# A minibinder against a ComF family protein from Evtepia

The binder covered a surface of the Evtepia ComF family protein formed by loops near the N terminus and parts of several helices, where nonpolar side chains lay among polar and charged ones. All complexes described here were modelled, and the binding outcomes are predictions rather than measurements.

Target sequence: MALPQFLLNLLFPPRCPFCDRPVEAVVSAPCPHCLGSDVWLEGAQAVVTGEAFARCVCAGWYREPLRASLRRFKFSGRRDYAKAYGPVLAQAVRTYLPGTYDLITWVPVSPKTLRRRGYDQAQLLAQETARALAAQAVPLLEKTRDTPPQSSLTQGRQRRANVAGVYTAPHPAQVAGQRVLLLDDILTTGATLNEAARTLRQAGARQVVAAAFCRTPPKNP

Starting binder, 63 residues: KYKKPNKFFRDYAESNIAFLEDLLAKGQYASEAEKKEYQHEIRSLKAVLADKYEEFSAEVRAQ

Modelled complex:
Amino acid sequence: MALPQFLLNLLFPPRCPFCDRPVEAVVSAPCPHCLGSDVWLEGAQAVVTGEAFARCVCAGWYREPLRASLRRFKFSGRRDYAKAYGPVLAQAVRTYLPGTYDLITWVPVSPKTLRRRGYDQAQLLAQETARALAAQAVPLLEKTRDTPPQSSLTQGRQRRANVAGVYTAPHPAQVAGQRVLLLDDILTTGATLNEAARTLRQAGARQVVAAAFCRTPPKNP
Amino acid sequence: KYKKPNKFFRDYAESNIAFLEDLLAKGQYASEAEKKEYQHEIRSLKAVLADKYEEFSAEVRAQ
Repeated sequence: MALPQFLLNLLFPPRCPFCDRPVEAVVSAPCPHCLGSDVWLEGAQAVVTGEAFARCVCAGWYREPLRASLRRFKFSGRRDYAKAYGPVLAQAVRTYLPGTYDLITWVPVSPKTLRRRGYDQAQLLAQETARALAAQAVPLLEKTRDTPPQSSLTQGRQRRANVAGVYTAPHPAQVAGQRVLLLDDILTTGATLNEAARTLRQAGARQVVAAAFCRTPPKNP
Repeated sequence: KYKKPNKFFRDYAESNIAFLEDLLAKGQYASEAEKKEYQHEIRSLKAVLADKYEEFSAEVRAQ
């Protein structure tokens, strides 16, 4: 016997995937309270340059409400949030990276992380972002070893050394001569994104641009 | 109480409406419930763009 919909909504109200506030119905979009937040990036702060990637565009700061949202996405099984993040990140790509790429891919998790978490959150984000761009995300990279979390490392040398050589491009013919859009969930120091981008460049990518849903704020903002 | 979207989110709303309308036109939804979710999201985004979200929200709450 099924419960009536109004009772289900009292017990399990739909919530904004970004701020987790109750909403009238399930939607992918930021709720009106979130739309006005200062968490969303614009202009020069939305774009970061790197050593191996020409530009990385980010949709928002990695702080509340987006920090808690991404933690639910990564650690609390809310894989459905990719459907909310993808269209927003796609809009950042359309705004800041038009005409810059041929292929879309993501920074993969390790096989051990995939087994523990049950999904690759960067892959899910990339699939929904590519879908919103009327494209497909393709697997171009593999992660060959587990690494300590970047947040547990205190120096840039340690962070760069931690990720050196961890990615491979097992099918370099798919990459050769291509311009690649490389997707990830969070840009911190850029060490992970640079190493993945370097791997694509070594496989023959003509250009790498990137997008990450969030950017970590500077230590002393 | 509701904040208006900036240009980025207006462009996002227009693009997402177009995307969802294309999915509906092609029958690309897994269930009747998912179809209704797409239709509701389109109505919500159009209401935000038209500066009528409070009227839309009141209609939804009255159901």

Every mutation was made in the binder, on the best design so far, called the working design.

## 1. D11S

Binder D11, in helix 1, only grazed target Q91. The binder bearing D11S was predicted to fall far short of the working design. Serine grazed Q91 too, while binder E41 lost a hydrogen bond to the backbone of target S28. These small shifts hardly explained so large a loss.

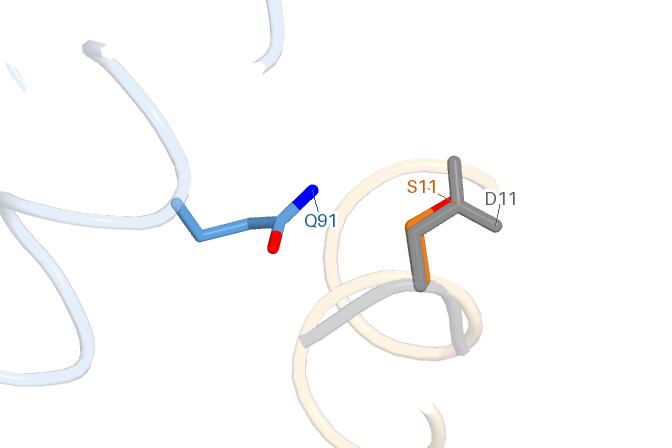
D11S beside target Q91, with the old side chain in gray, the new one in orange and target residues in blue. Only one of the repeated predictions is pictured each time, with dashes for its possible hydrogen bonds; the text counts only contacts that most of the models share.

## 2. V60N

Binder V60, in helix 3, rested against target E24. V60N was predicted to preserve affinity and was not kept. Asparagine made the same contact, suggesting that this spot beside a charged residue did not require a nonpolar group.

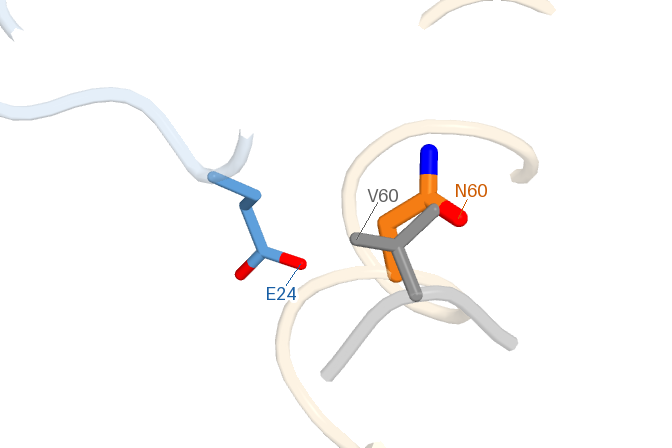
V60N with target E24.

## 3. F9I

Binder F9, in helix 1, packed against target P30, L35 and W40. Predicted binding rose sharply with F9I, which became the working design. Isoleucine kept L35 and W40 but left P30. Nearby, binder Y2 reached target H33, binder P5 met L35, and binder N6 hydrogen-bonded to the W40 backbone. Replacing the rigid ring with an aliphatic chain probably let the binder's N-terminal loop settle more closely.

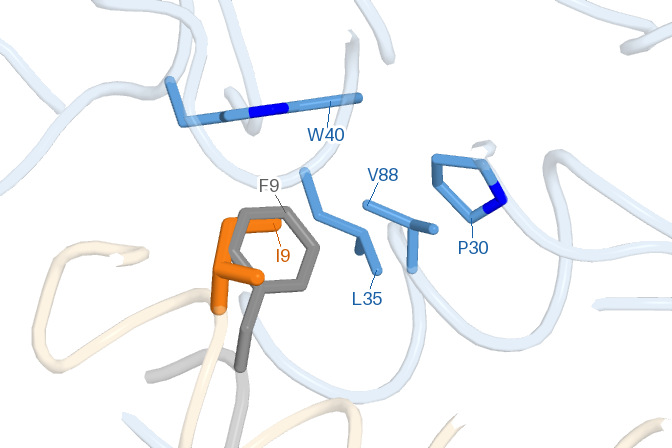
F9I among target P30, L35, W40 and V88.

## 4. K3Y

Binder K3, in the N-terminal loop, lay against target G36. Modelling indicated impaired binding for K3Y. Tyrosine still touched only G36, so its ring apparently found nothing more to cover, and binder E41 lost its backbone hydrogen bond to target S28.

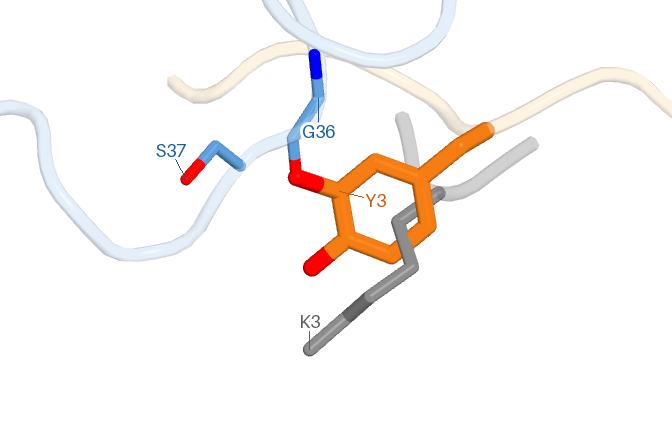
K3Y near target G36 and S37.

## 5. F8L+D11N+Y53F

In binder helix 1, F8 contacted target W40, A59, V88, Q91 and A92, its backbone hydrogen-bonding to E42, while D11 now packed against Q91. Binder Y53, in helix 3, covered target P32. The triple mutant was predicted to do far worse than the working design.

Leucine lost V88 and the E42 bond, whereas N11 and F53 kept their partners. A less completely filled hydrophobic site at position 8 was a plausible cause, but the three effects could not be separated.

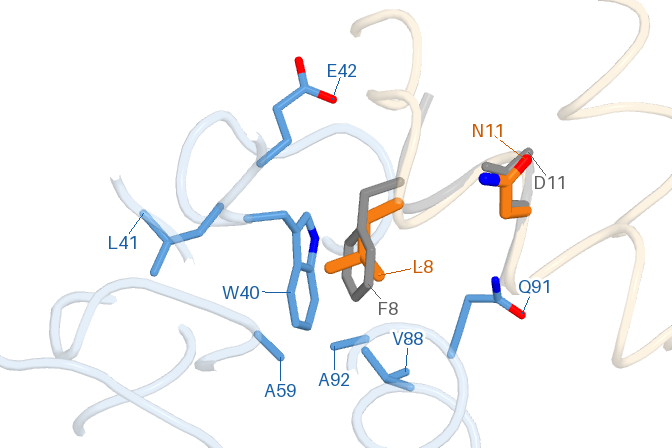
F8L and D11N with target W40, E42, A59, V88, Q91 and A92.

## 6. Y12W

Binder Y12, in helix 1, bridged target P30, L35, P87, V88 and Q91. Y12W was expected to reduce affinity. Tryptophan kept all these partners and added A29, but binder D11 left Q91 and binder E41 lost its backbone bond to target S28. The larger ring may have displaced its neighbors.

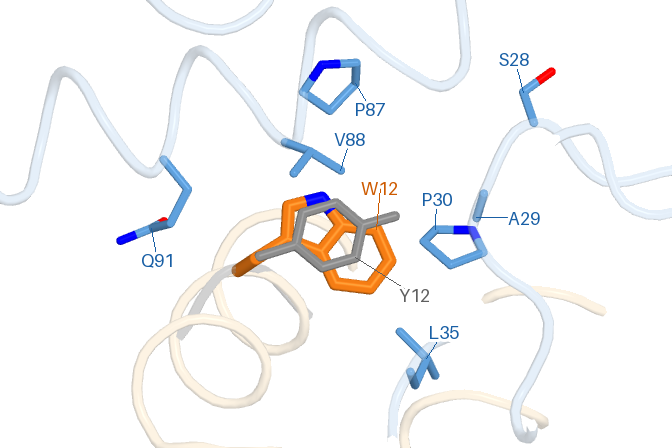
Y12W amid target A29, P30, L35, P87, V88 and Q91.

## 7. Y2E+D11N+Y53M

Binder Y2, in the N-terminal loop, packed against target P32 and H33; binder D11 touched target Q91, and binder Y53 touched P32. Computed binding dropped steeply with Y2E+D11N+Y53M. Glutamate found no stable partner, asparagine only brushed Q91, and methionine stayed on P32. Losing aromatic cover over the proline could have contributed, although D11N was also shared with the poorly faring design 5.

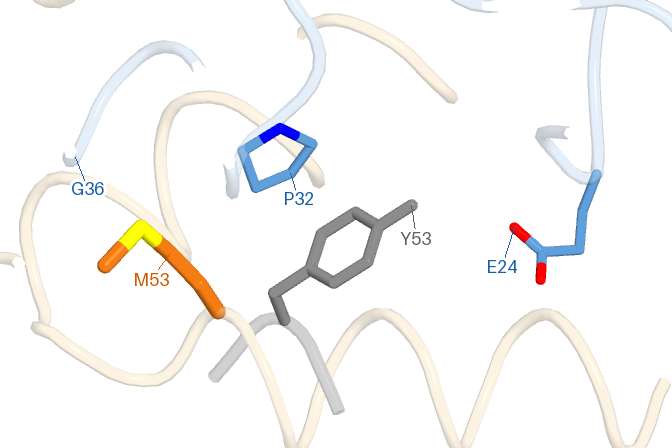
Y53M with target E24, P32 and G36.

## 8. Y12L

Y12L shortened the binder side chain that spanned target P30, L35, P87, V88 and Q91. The model pointed to severely impaired binding. It gave no reliable placement, so new contacts could not be assigned. Taken with Y12W, this suggested a site suited to tyrosine's size and flat shape.

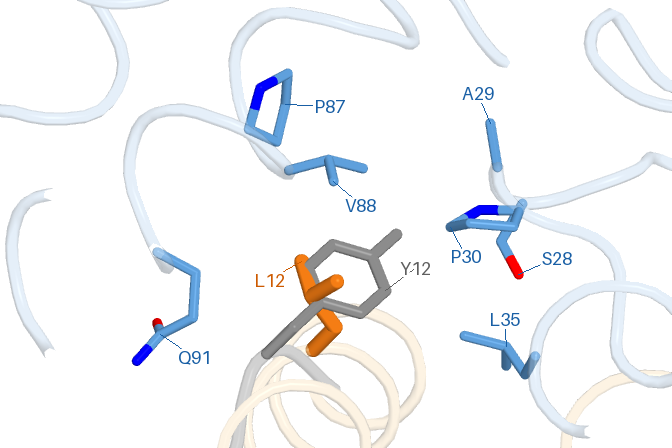
Y12L with target P30, L35, P87, V88 and Q91.

## 9. S15E+F19Q+Y53F

Along binder helix 1, S15 hydrogen-bonded to target Q91 and F19 lay on target R131 and A132; binder Y53 covered target P32. The binder bearing all three mutations was predicted to underperform the working design.

Glutamate exchanged the Q91 bond for contact with target R94, glutamine hydrogen-bonded to the A132 backbone, and F53 remained on P32. The new interactions perhaps failed to repay the lost bond and ring packing, though no single mutation could be blamed.

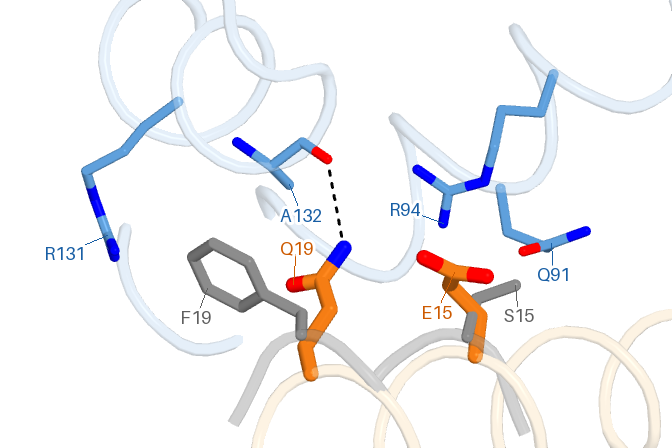
S15E and F19Q beside target Q91, R94, R131 and A132.

## 10. K3P

Binder K3 still touched only target G36. K3P was predicted to enhance affinity and entered the working design. Proline contacted H33 as well as G36. Unlike lysine or tyrosine, it restricts the backbone, and it may have held the loop in a shape matching this target helix.

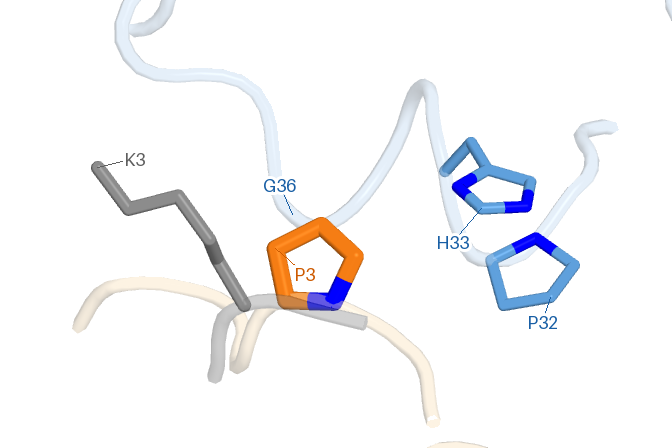
K3P against target P32, H33 and G36.

## 11. N16F

Binder N16, in helix 1, touched target P87. Predicted binding was essentially unchanged by N16F, which was set aside. The ring added target S28 and A29, but binder P3 left target H33 and binder R61 lost packing against target E24. Gains and losses may have cancelled.

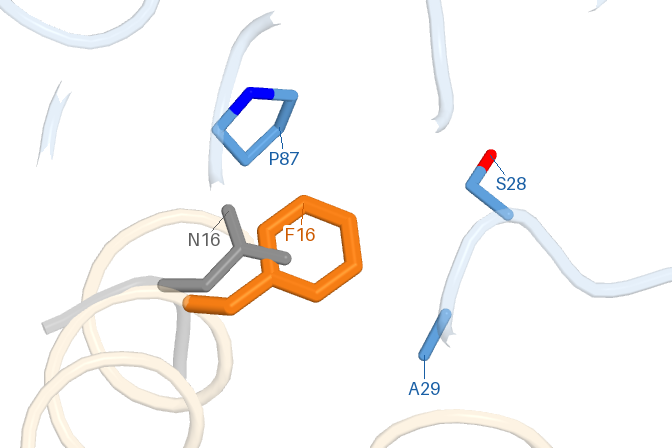
N16F with target S28, A29 and P87.

## 12. Y2Q

Binder Y2 lay across target P32 and H33. Modelling gave weaker binding for Y2Q. Glutamine, like glutamate before it, held no lasting contact, and neighboring binder P3 lost H33. This single mutation supported the inference that a flat aromatic face suited the proline and histidine rings.

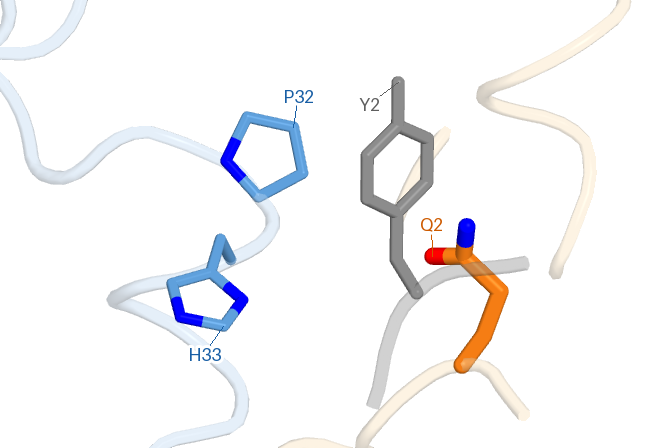
Y2Q near target P32 and H33.

## 13. N6I

Binder N6, in the N-terminal loop, hydrogen-bonded to the backbone of target W40 and touched E42. The binder bearing N6I was predicted to perform like the working design and was not retained. Isoleucine packed against both residues, so nonpolar contact apparently compensated for the hydrogen bond.

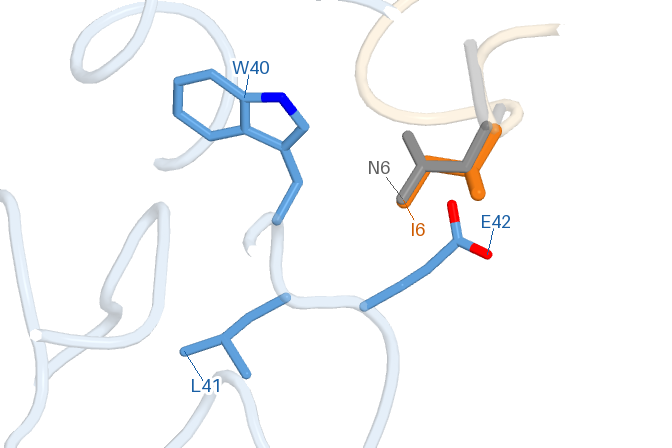
N6I beside target W40, L41 and E42.

## 14. I9M+E41I+S57R

Binder I9 packed against target L35 and W40. Binder E41, in helix 2, no longer had a steady partner, and binder S57, in helix 3, just skimmed target E24. I9M+E41I+S57R was predicted to raise affinity and became the working design.

Methionine kept L35 and W40, isoleucine covered target V27, S28 and A29, and arginine reached E24. Replacing an idle carboxylate with nonpolar packing and bringing positive charge near E24 could both have helped, but none of the mutations was tested alone.

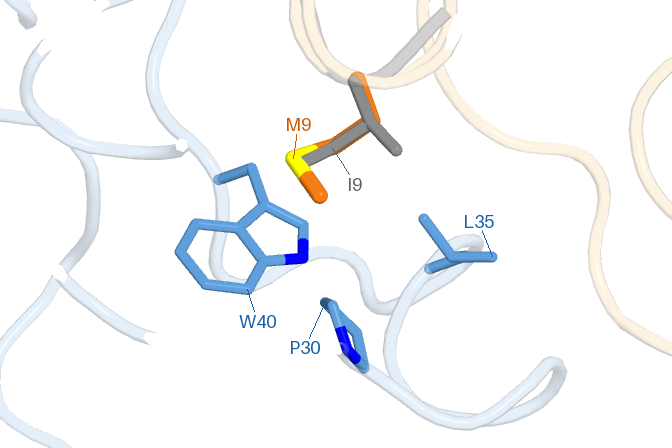
I9M with target P30, L35 and W40.

## 15. E37A

Binder E37, in helix 2, packed against target V26 and V27 and hydrogen-bonded to the backbone and side chain of S28. Computed binding stayed about level with E37A, which was not adopted. Alanine lost the bonds and scarcely reached the valines. Those bonds may have been worth little more than the bonds to water they replaced.

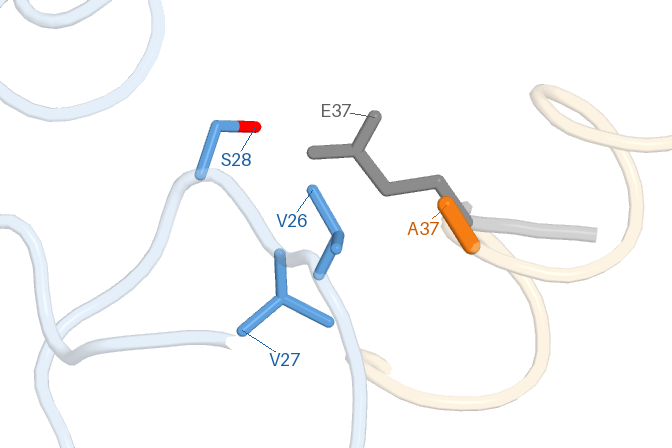
E37A next to target V26, V27 and S28.

## 16. P3K+N16R+Q28K

Binder P3 contacted target H33 and G36, binder N16 touched target P87, and binder Q28, in a loop, brushed target R131. The model indicated roughly unaltered binding for P3K+N16R+Q28K, and the working design stood.

K3 lost H33 and K28 had no stable contact, while R16 kept P87 and hydrogen-bonded to target S28. Arginine might have offset the removal of proline, but the combination left this uncertain.

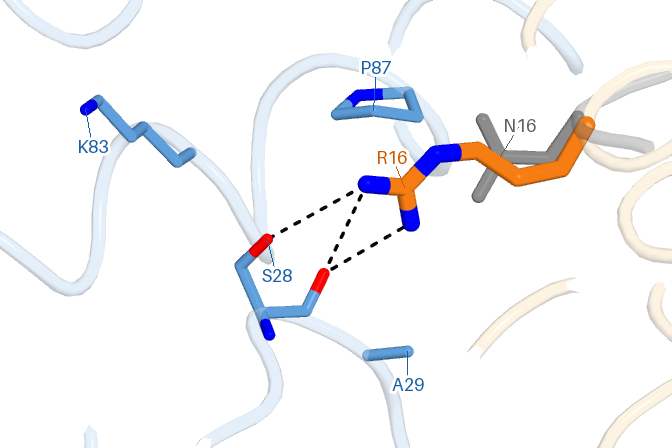
N16R with target S28, A29, K83 and P87.

## What the predictions favored

The best design overall was design 14, carrying K3P+F9M+E41I+S57R relative to the start, and it was predicted to bind far better than the starting binder.

Final binder: KYPKPNKFMRDYAESNIAFLEDLLAKGQYASEAEKKEYQHIIRSLKAVLADKYEEFRAEVRAQ

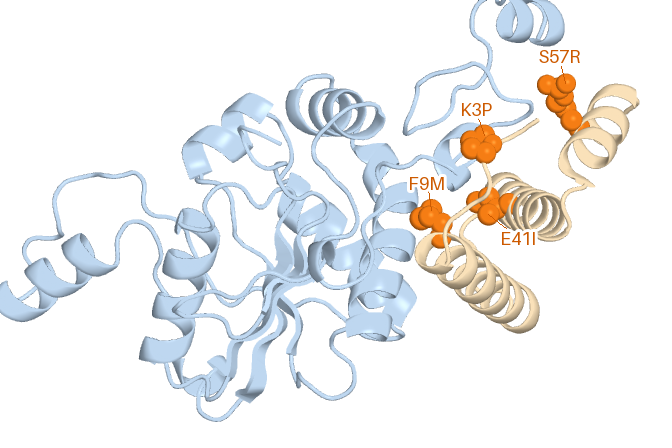
The final complex, with the target in pale blue, the binder in pale orange and side chains that differ from the start as orange spheres.

The predictions favored an interface built on binder helix 1: tyrosine at 12, bridging target P30 and L35 to P87 and V88, and an aliphatic side chain at 9 against target L35 and W40. Phenylalanine at 8 packed broadly between target W40 and A92, though it was only replaced in combination. In the binder's N-terminal loop, tyrosine at 2 and proline at 3 suited target P32, H33 and G36. Isoleucine at 41 and arginine at 57 were favored as part of a group, while binder positions 6, 16, 37 and 60 tolerated the substitutions tried.

The predictions argued against tryptophan or leucine at binder position 12, glutamine or glutamate at 2, tyrosine at 3 and a return to phenylalanine at 9. They also favored keeping binder D11, since every design that replaced it fared far worse despite its modest contact with the target.